# Sixteen substitution candidates at the strand face of ThiS

The target is ThiS, a small bacterial sulfur carrier protein that takes part in making thiamine. The binder is an 82-residue minibinder. Every structure and every binding effect described here comes from computation, not from experiment; the effects are plausible, but they remain predictions.

Target sequence: MPTTIVLNGESRAMTDGQTVAELLRELGLDPRQVAVERNREIVPRAQHGETVLADGDQLEVVTFVGGG

Starting binder sequence: NARRAYLRYLRRAIRIIARILVALNPKAEGFLDAVLEFLRLNRGADDFTVEDAVNYAREKGFTKDVDEFRRRFDAVDFSPAQ

This is the structural model for those sequences.
Amino acid sequence: MPTTIVLNGESRAMTDGQTVAELLRELGLDPRQVAVERNREIVPRAQHGETVLADGDQLEVVTFVGGG
Amino acid sequence: NARRAYLRYLRRAIRIIARILVALNPKAEGFLDAVLEFLRLNRGADDFTVEDAVNYAREKGFTKDVDEFRRRFDAVDFSPAQ
């Protein structure tokens, strides 16, 4: 079964077993400068590496300016 | 179309920051509820600002949470909303 998520309202095919941390790296995003919500729950930065994305996951990502 | 992308990102940022406040302090749940209610009442609206959401929550008595929300919201980068 292919793994497909919705990232910021757009469908995206994923590698099976891919984590939030790996997704952020592919997107070129610094995990210190983003907030990630998965299925209406905040994914703390400490959990990015262990949070495996599943088919149908709804991800919302926002970024912050500078060292904020 | 650029306006709609901006408003989608604005709604996303408002929602995420409010959820961060609850993740940091569960007592902020009332503030989150007020913010989510504002977003529901303004579903489909094409011209609102973060100040409108803030004022809604302030009128319901969540002044301390509004202050914390505003500090974090001011750091949101809107360049991805292009």
């Amino acid at each position: 079964m292919p793994t497909t998520i919705v990232l910021n309202g757009e469908s995206r095919a994923m590698t099976d077993g891919q984590t939030v941390a790996e997704l952020l790296r592919e997107l070129g995003l610094d995990p210190r400068q983003v907030a990630v919500e998965r299925n209406r729950e905040i994914v703390p930065r400490a959990q990015h590496g262990e949070t495996v994305l599943a088919d149908g996951d709804q991800l919302e990502v926002v970024t912050f300016v500078g060292g904020g | 179309n650029a306006r709609r992308a901006y408003l989608r990102y604005l709604r996303r940022a408002i929602r995420i920051i409010a959820r961060i406040l609850v993740a940091l302090n569960p007592k902020a749940e009332g503030f989150l509820d007020a913010v989510l209610e504002f977003l529901r009442l303004n579903r489909g609206a094409d011209d609102f600002t973060v100040e409108d959401a803030v004022n809604y929550a302030r009128e319901k008595g969540f002044t301390k949470d509004v202050d914390e929300f505003r500090r974090r919201f001011d750091a949101v980068d809107f360049s991805p909303a292009q």

The site on ThiS combines strand residues (A35, E37, E60, V61, V62, T63) with loop residues (N8, R40, I42, P44, F64, V65). It offers two acidic side chains, E37 and E60, beside greasy patches around V62, I42 and F64. The starting binder covers it with helix 1 and a short stretch at the end of helix 4. On helix 1, R12 pairs with target E60 and R19 with target E37, while I16, I17 and I20 supply hydrophobic contact. Farther along the chain, A75 and D77 form backbone-to-backbone H-bonds with target V65 and T63. This starting design is the first reference.

**Candidate 1.** The substitution is A23→Y, on helix 1 of the binder. A23 has no lasting contact with the target. The candidate is predicted to bind more tightly, and it becomes the reference. Y23 now rests against target I42 and P44. As this is the only change, the gain belongs to it, probably because a large aromatic side chain covers a greasy patch that alanine is too small to reach.

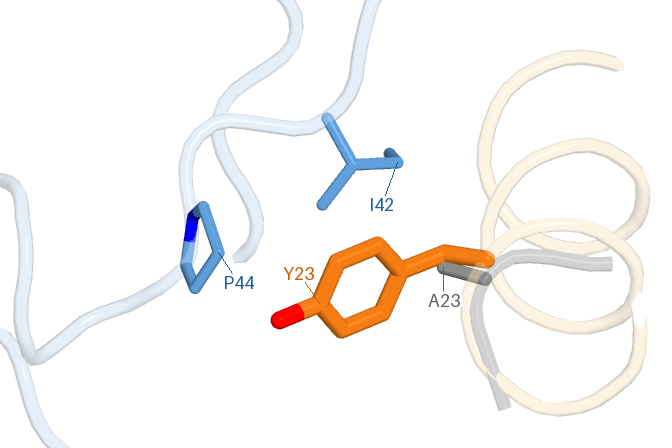
A23→Y with target residues I42 and P44; the old side chain is gray, the new one orange and the target's residues blue. Here and below, any dashes link polar atoms that lie close in one sampled model; the text follows the consensus of the predictions, so the two can differ.

**Candidate 2.** Three substitutions come together: I16→V on helix 1, A75→R on helix 4 and P80→G in a loop. I16 touches target E37, E60 and V62; A75 offers only its backbone H-bond to V65; P80 just grazes T63. The trio is predicted to bind more tightly and is carried forward. V16 keeps E37 and V62 but drops E60, G80 touches nothing, and V76 gains contact with V62. R75 keeps the backbone H-bond, and its side chain adds another to the backbone of V65. That extra polar contact may help, but the three effects cannot be separated.

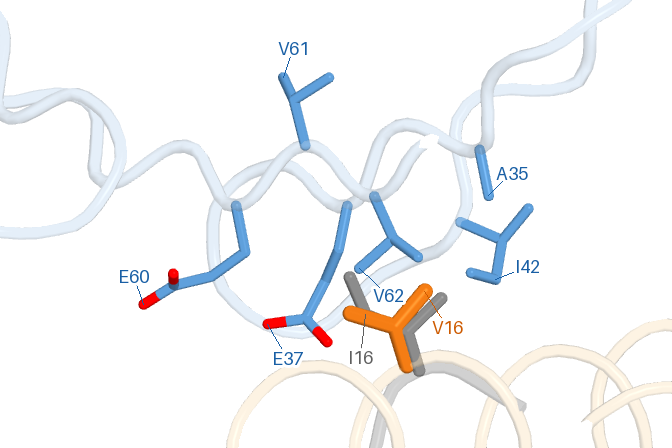
I16→V near target residues E37, E60 and V62.

**Candidate 3.** Here R12→F and I17→L change helix 1, and D77→F changes the loop after helix 4. R12 forms a salt bridge with target E60 and H-bonds with N8; I17 lies against F64; D77 holds T63 through its backbone and also touches F64 and V65. This candidate is predicted to bind far more weakly, so the reference stays. The model gives no trustworthy placement, and so no new contacts to read. One likely factor is that phenylalanine has no charge to offer E60.

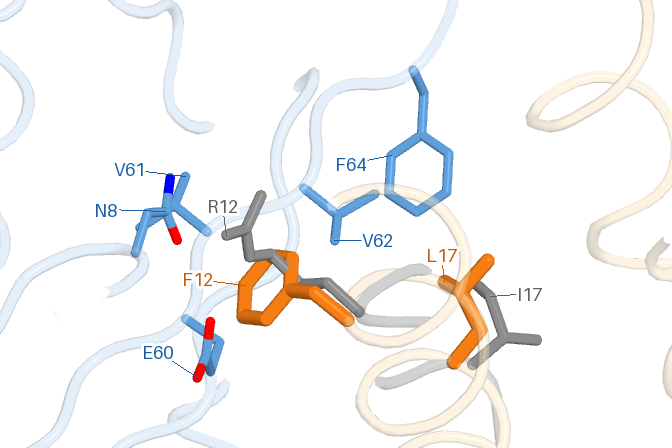
R12→F and I17→L, laid onto the earlier design's pose, with target residues N8, E60, V62 and F64.

**Candidate 4.** The substitutions are R19→N, I20→Q and R75→Q. R19 pairs with target E37, H-bonds to the backbone of R40 and touches I42; I20 also meets I42; R75 H-bonds to V65 through both backbone and side chain. Binding is predicted to be far weaker, and the reference is kept. N19 still H-bonds to E37, and the binder's R15 takes over the salt bridge there, but the link to R40 is gone. Q20 only skims its neighbors, perhaps because a polar side chain suits greasy I42 poorly. Q75 retains just the backbone H-bond.

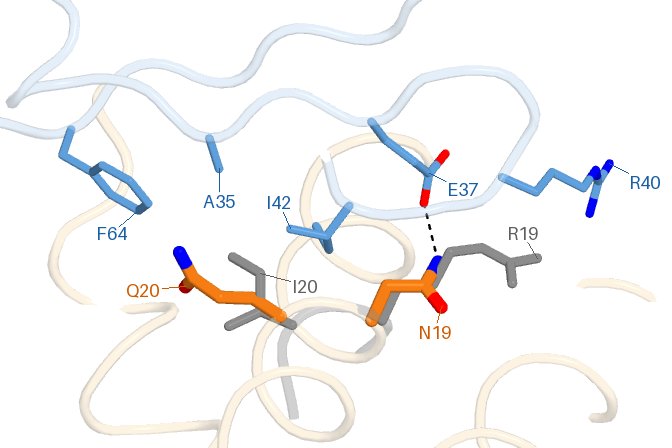
R19→N and I20→Q with target residues E37, R40, I42 and F64.

**Candidate 5.** Three helix 1 positions change: I17→N, R19→K and Y23→R. In the reference, I17 covers target F64, R19 pairs with E37 and reaches R40, and Y23 lies on I42 and P44. The prediction is much weaker binding, and nothing is carried forward. The modelled complex is too uncertain to assign contacts. Polar asparagine is probably a poor partner for F64, though the other two substitutions may matter as much.

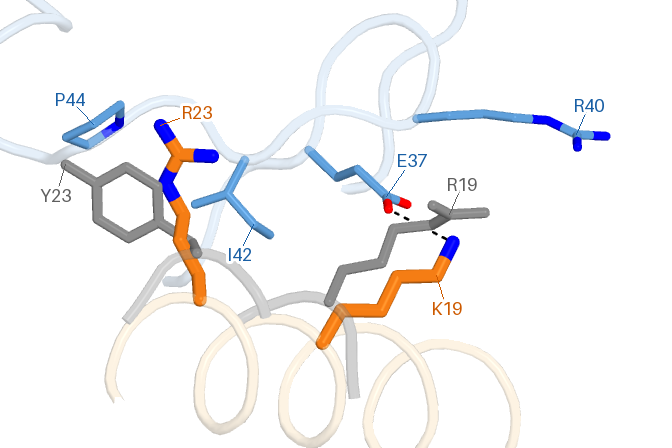
R19→K and Y23→R near target residues E37, R40, I42 and P44.

**Candidate 6.** R12→L, Y23→V and V76→Q are introduced together. R12 serves target E60 and N8, Y23 covers I42 and P44, and V76, in the loop after helix 4, touches V62 and F64. The candidate is predicted to bind far more weakly than the reference, which remains in place. Its docking is unresolved, so the contacts cannot say which change matters most. Leucine, being uncharged, cannot replace arginine's salt bridge with E60, which may be part of the cause.

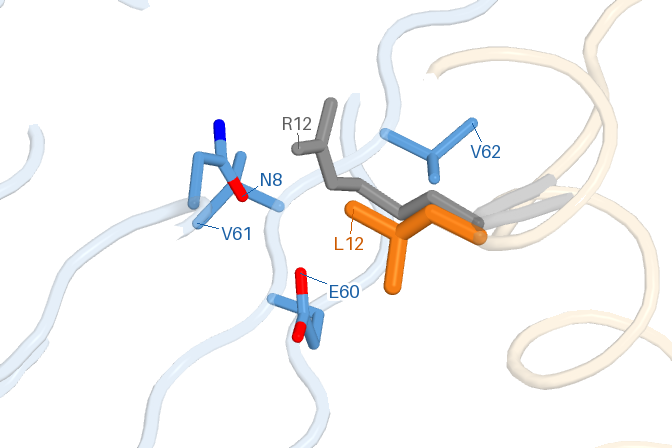
R12→L, laid onto the earlier design's pose, with target residues N8, E60 and V62.

**Candidate 7.** This one combines R12→M, R15→K and D77→L. Both arginines form salt bridges with target E60, and R12 also H-bonds with N8; D77 contributes its backbone H-bond to T63 and contacts with F64 and V65. It is predicted to bind more weakly, and the reference holds. L77 keeps all the contacts of D77. M12 still touches N8 and E60 but without H-bonds or charge, and K15 hardly reaches E60. Leaving that acid without a firm partner is a reasonable explanation, despite small gains by A13 on V62 and R75 on F64.

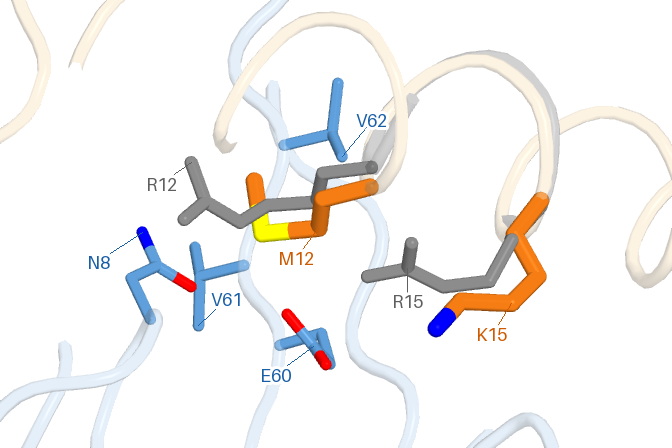
R12→M and R15→K around target residues N8, E60 and V62.

**Candidate 8.** V16→F, R19→L and I20→E all fall on helix 1. V16 touches target E37 and V62, R19 pairs with E37, and I20 sits against I42. Predicted binding drops sharply, and the reference is unchanged. No reliable interface emerges from the model. Removing the positive charge that faces E37 is a likely contributor, but the set does not isolate it.

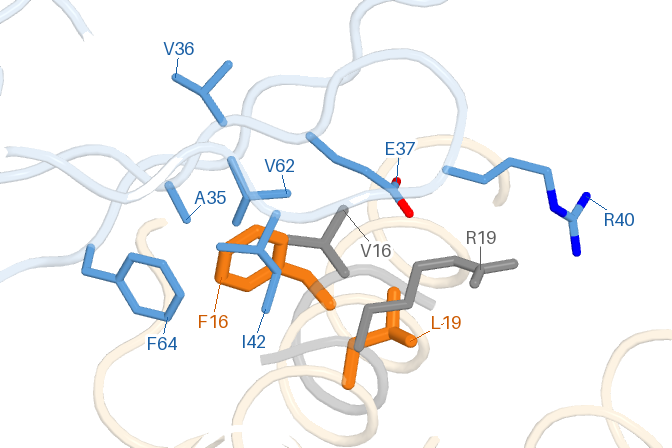
V16→F and R19→L with target residues E37, R40, I42 and V62.

**Candidate 9.** A single substitution, K60→R, is made on helix 3. K60 has no steady contact with the target. Predicted binding is essentially unchanged, and the reference stays as it was. R60 makes no contact either, and the positive charge is preserved, so little difference would be expected.

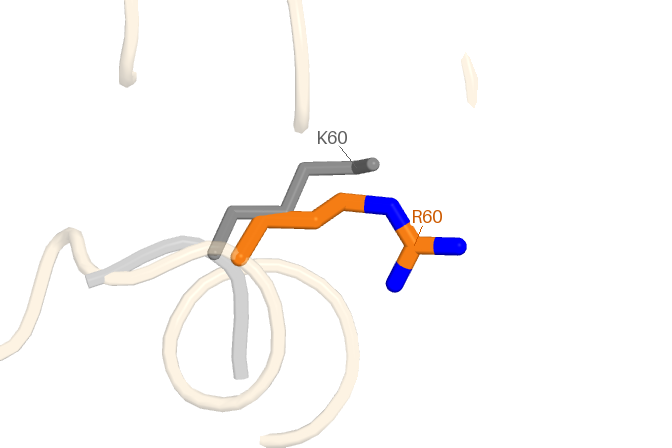
K60→R on the binder, with no target residue close enough to be drawn.

**Candidate 10.** V16→P is tested alone. V16 lies in helix 1, against target E37 and V62. The candidate is predicted to bind far more weakly, and the reference is retained. The binder no longer has a dependable modelled position on the target. Proline commonly disrupts helices, and this helix carries most of the interface, so a damaged helix is the probable reason.

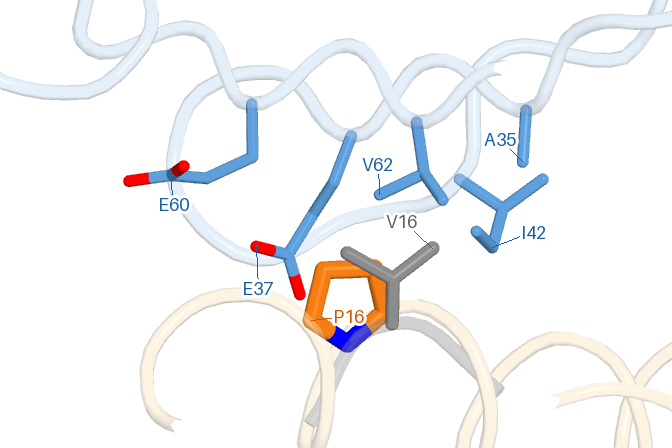
V16→P near target residues E37, E60 and V62.

**Candidate 11.** The same position is changed again, this time V16→W, with the same E37 and V62 contacts at stake. Much weaker binding is predicted, and V16 stays in the reference. Again the model cannot place the partners with confidence. Tryptophan is far larger than valine, and there is probably too little room for it here.

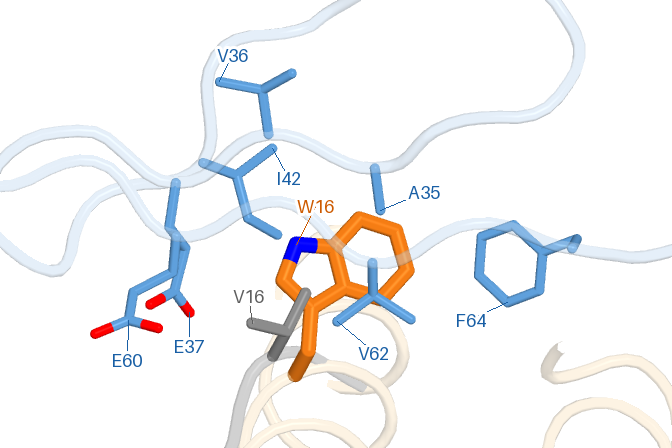
V16→W with target residues E37, I42, V62 and F64.

**Candidate 12.** R12→F and D77→F return, now joined by I20→M. At stake are R12's links to target E60 and N8, D77's backbone H-bond to T63, and I20's contact with I42. The candidate is predicted to bind far more weakly, leaving the reference in place. No contacts can be read with confidence. Loss of the charge facing E60 again offers a plausible explanation, while the share due to I20→M stays unknown.

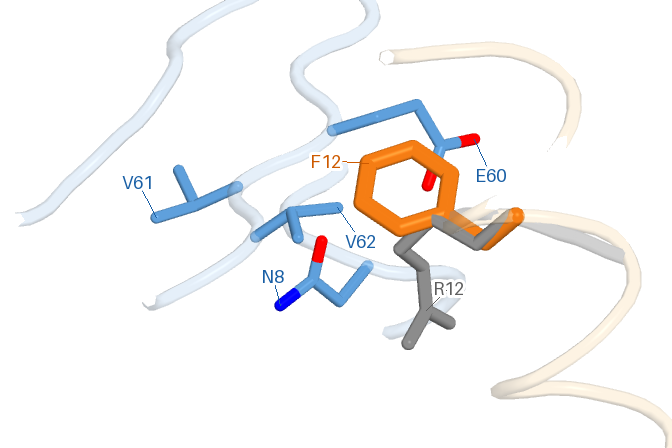
R12→F, laid onto the earlier design's pose, with target residues N8, E60 and V62.

**Candidate 13.** The set is I17→P, Y23→F and R72→A. I17 covers target F64, Y23 lies on I42 and P44, and R72, on helix 4, only brushes F64. Binding is predicted to be far weaker, and the reference does not change. The predicted arrangement is unreliable. Proline within helix 1 is the likeliest culprit, which leaves Y23→F without a fair test.

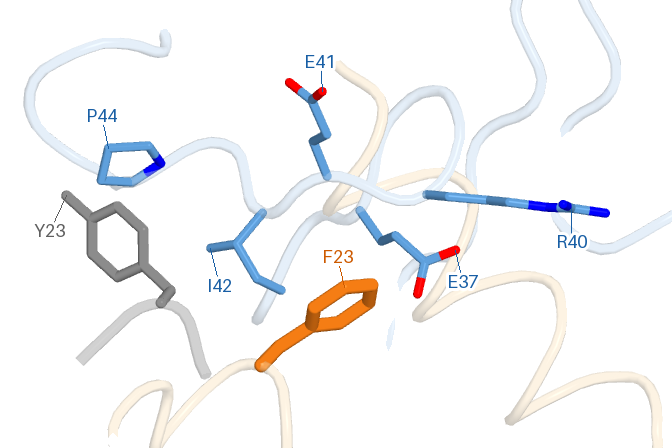
Y23→F, laid onto the earlier design's pose, with target residues R40, I42 and P44.

**Candidate 14.** R12→K, V16→P and Y23→F are combined. The old residues meet target E60 and N8, E37 and V62, and I42 and P44, respectively. A large loss of binding is predicted, and the reference stands. No dependable contacts remain. V16→P alone gave a similarly large loss in candidate 10, so it may account for this result, and little can be learned about lysine at 12 or phenylalanine at 23.

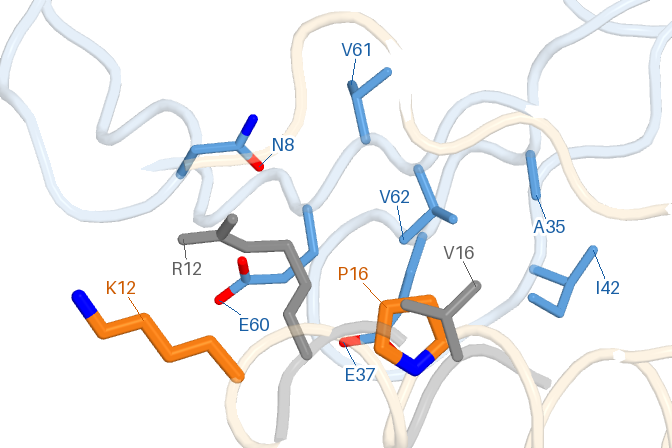
R12→K and V16→P, laid onto the earlier design's pose, with target residues N8, E37, E60 and V62.

**Candidate 15.** L7→Q and Y9→A alter helix 1, and F48→M alters a loop. L7 and F48 have no steady target contact, whereas Y9 touches target V62 and H-bonds to the backbone of T63. The candidate is predicted to bind more tightly and becomes the reference. None of the three new side chains touches the target, so the contacts do not explain the gain. They suggest only that Y9's contacts can be given up in this combination.

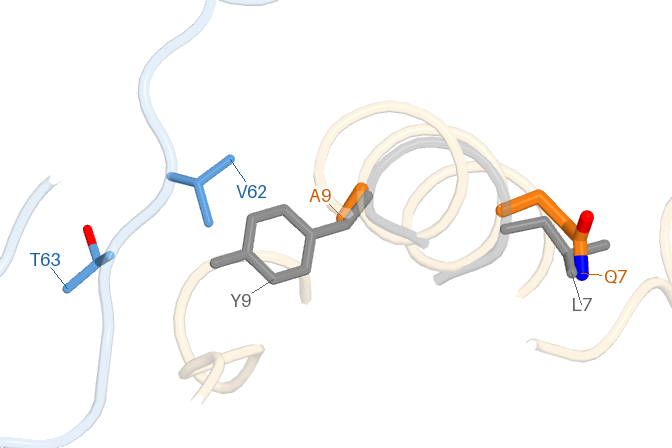
Y9→A and L7→Q near target residues V62 and T63.

**Candidate 16.** I20→V, R75→Y and V76→T are made together. I20 meets target I42, R75 now holds V65 through its backbone alone, and V76 touches V62 and F64. The prediction is far weaker binding, and the reference is kept. Yet all three new residues preserve those contacts; the only loss listed is D77's contact with F64. That seems too small to explain so large a drop, and the cause remains open.

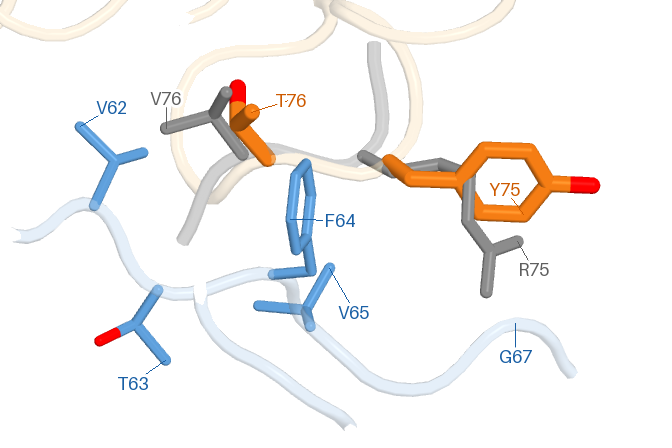
V76→T and R75→Y with target residues V62, T63, F64 and V65.

The best design overall is therefore candidate 15, which is predicted to bind far more tightly than the starting binder.

Final binder sequence: NARRAYQRALRRAIRVIARILVYLNPKAEGFLDAVLEFLRLNRGADDMTVEDAVNYAREKGFTKDVDEFRRRFDRVDFSGAQ

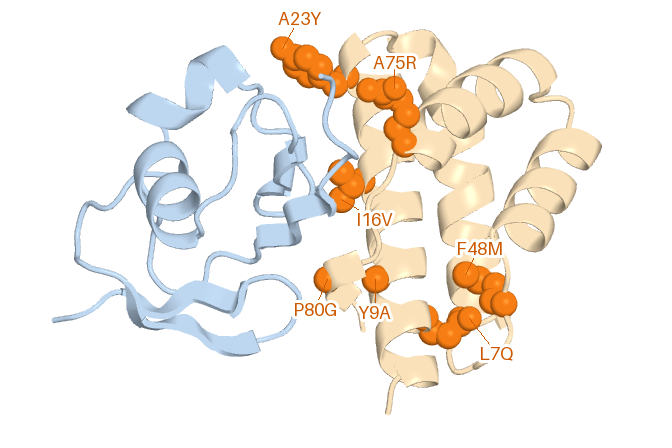
The whole final complex, with the target pale blue, the binder pale orange and the side chains that differ from the start shown as orange spheres.

What does this target want from a binder? The predictions favor a helix that sets positive charge against the two acids and greasy side chains between and beside them. Arginine at 12 and 15 faces E60, and arginine at 19 faces E37 while also reaching the backbone of R40. Every replacement tried at these positions came in a weaker candidate, though always alongside other changes.

Position 16 gives the clearest warning: keep it small and hydrophobic, since tryptophan and proline each fail there alone in the predictions. Isoleucine at 17 and 20 suits F64 and I42; the alternatives all did poorly, but only in groups. At 23, tyrosine is clearly favored over alanine, while phenylalanine has not been tested fairly.

At 75 and 77, backbone H-bonds to V65 and T63 anchor the second contact region, and V76 adds greasy contact with V62 and F64. Keeping these contacts is not sufficient, as candidate 16 shows. Finally, a contact is not always worth its place: losing Y9's contacts accompanied a predicted gain, and K60, far from the target, could change without consequence.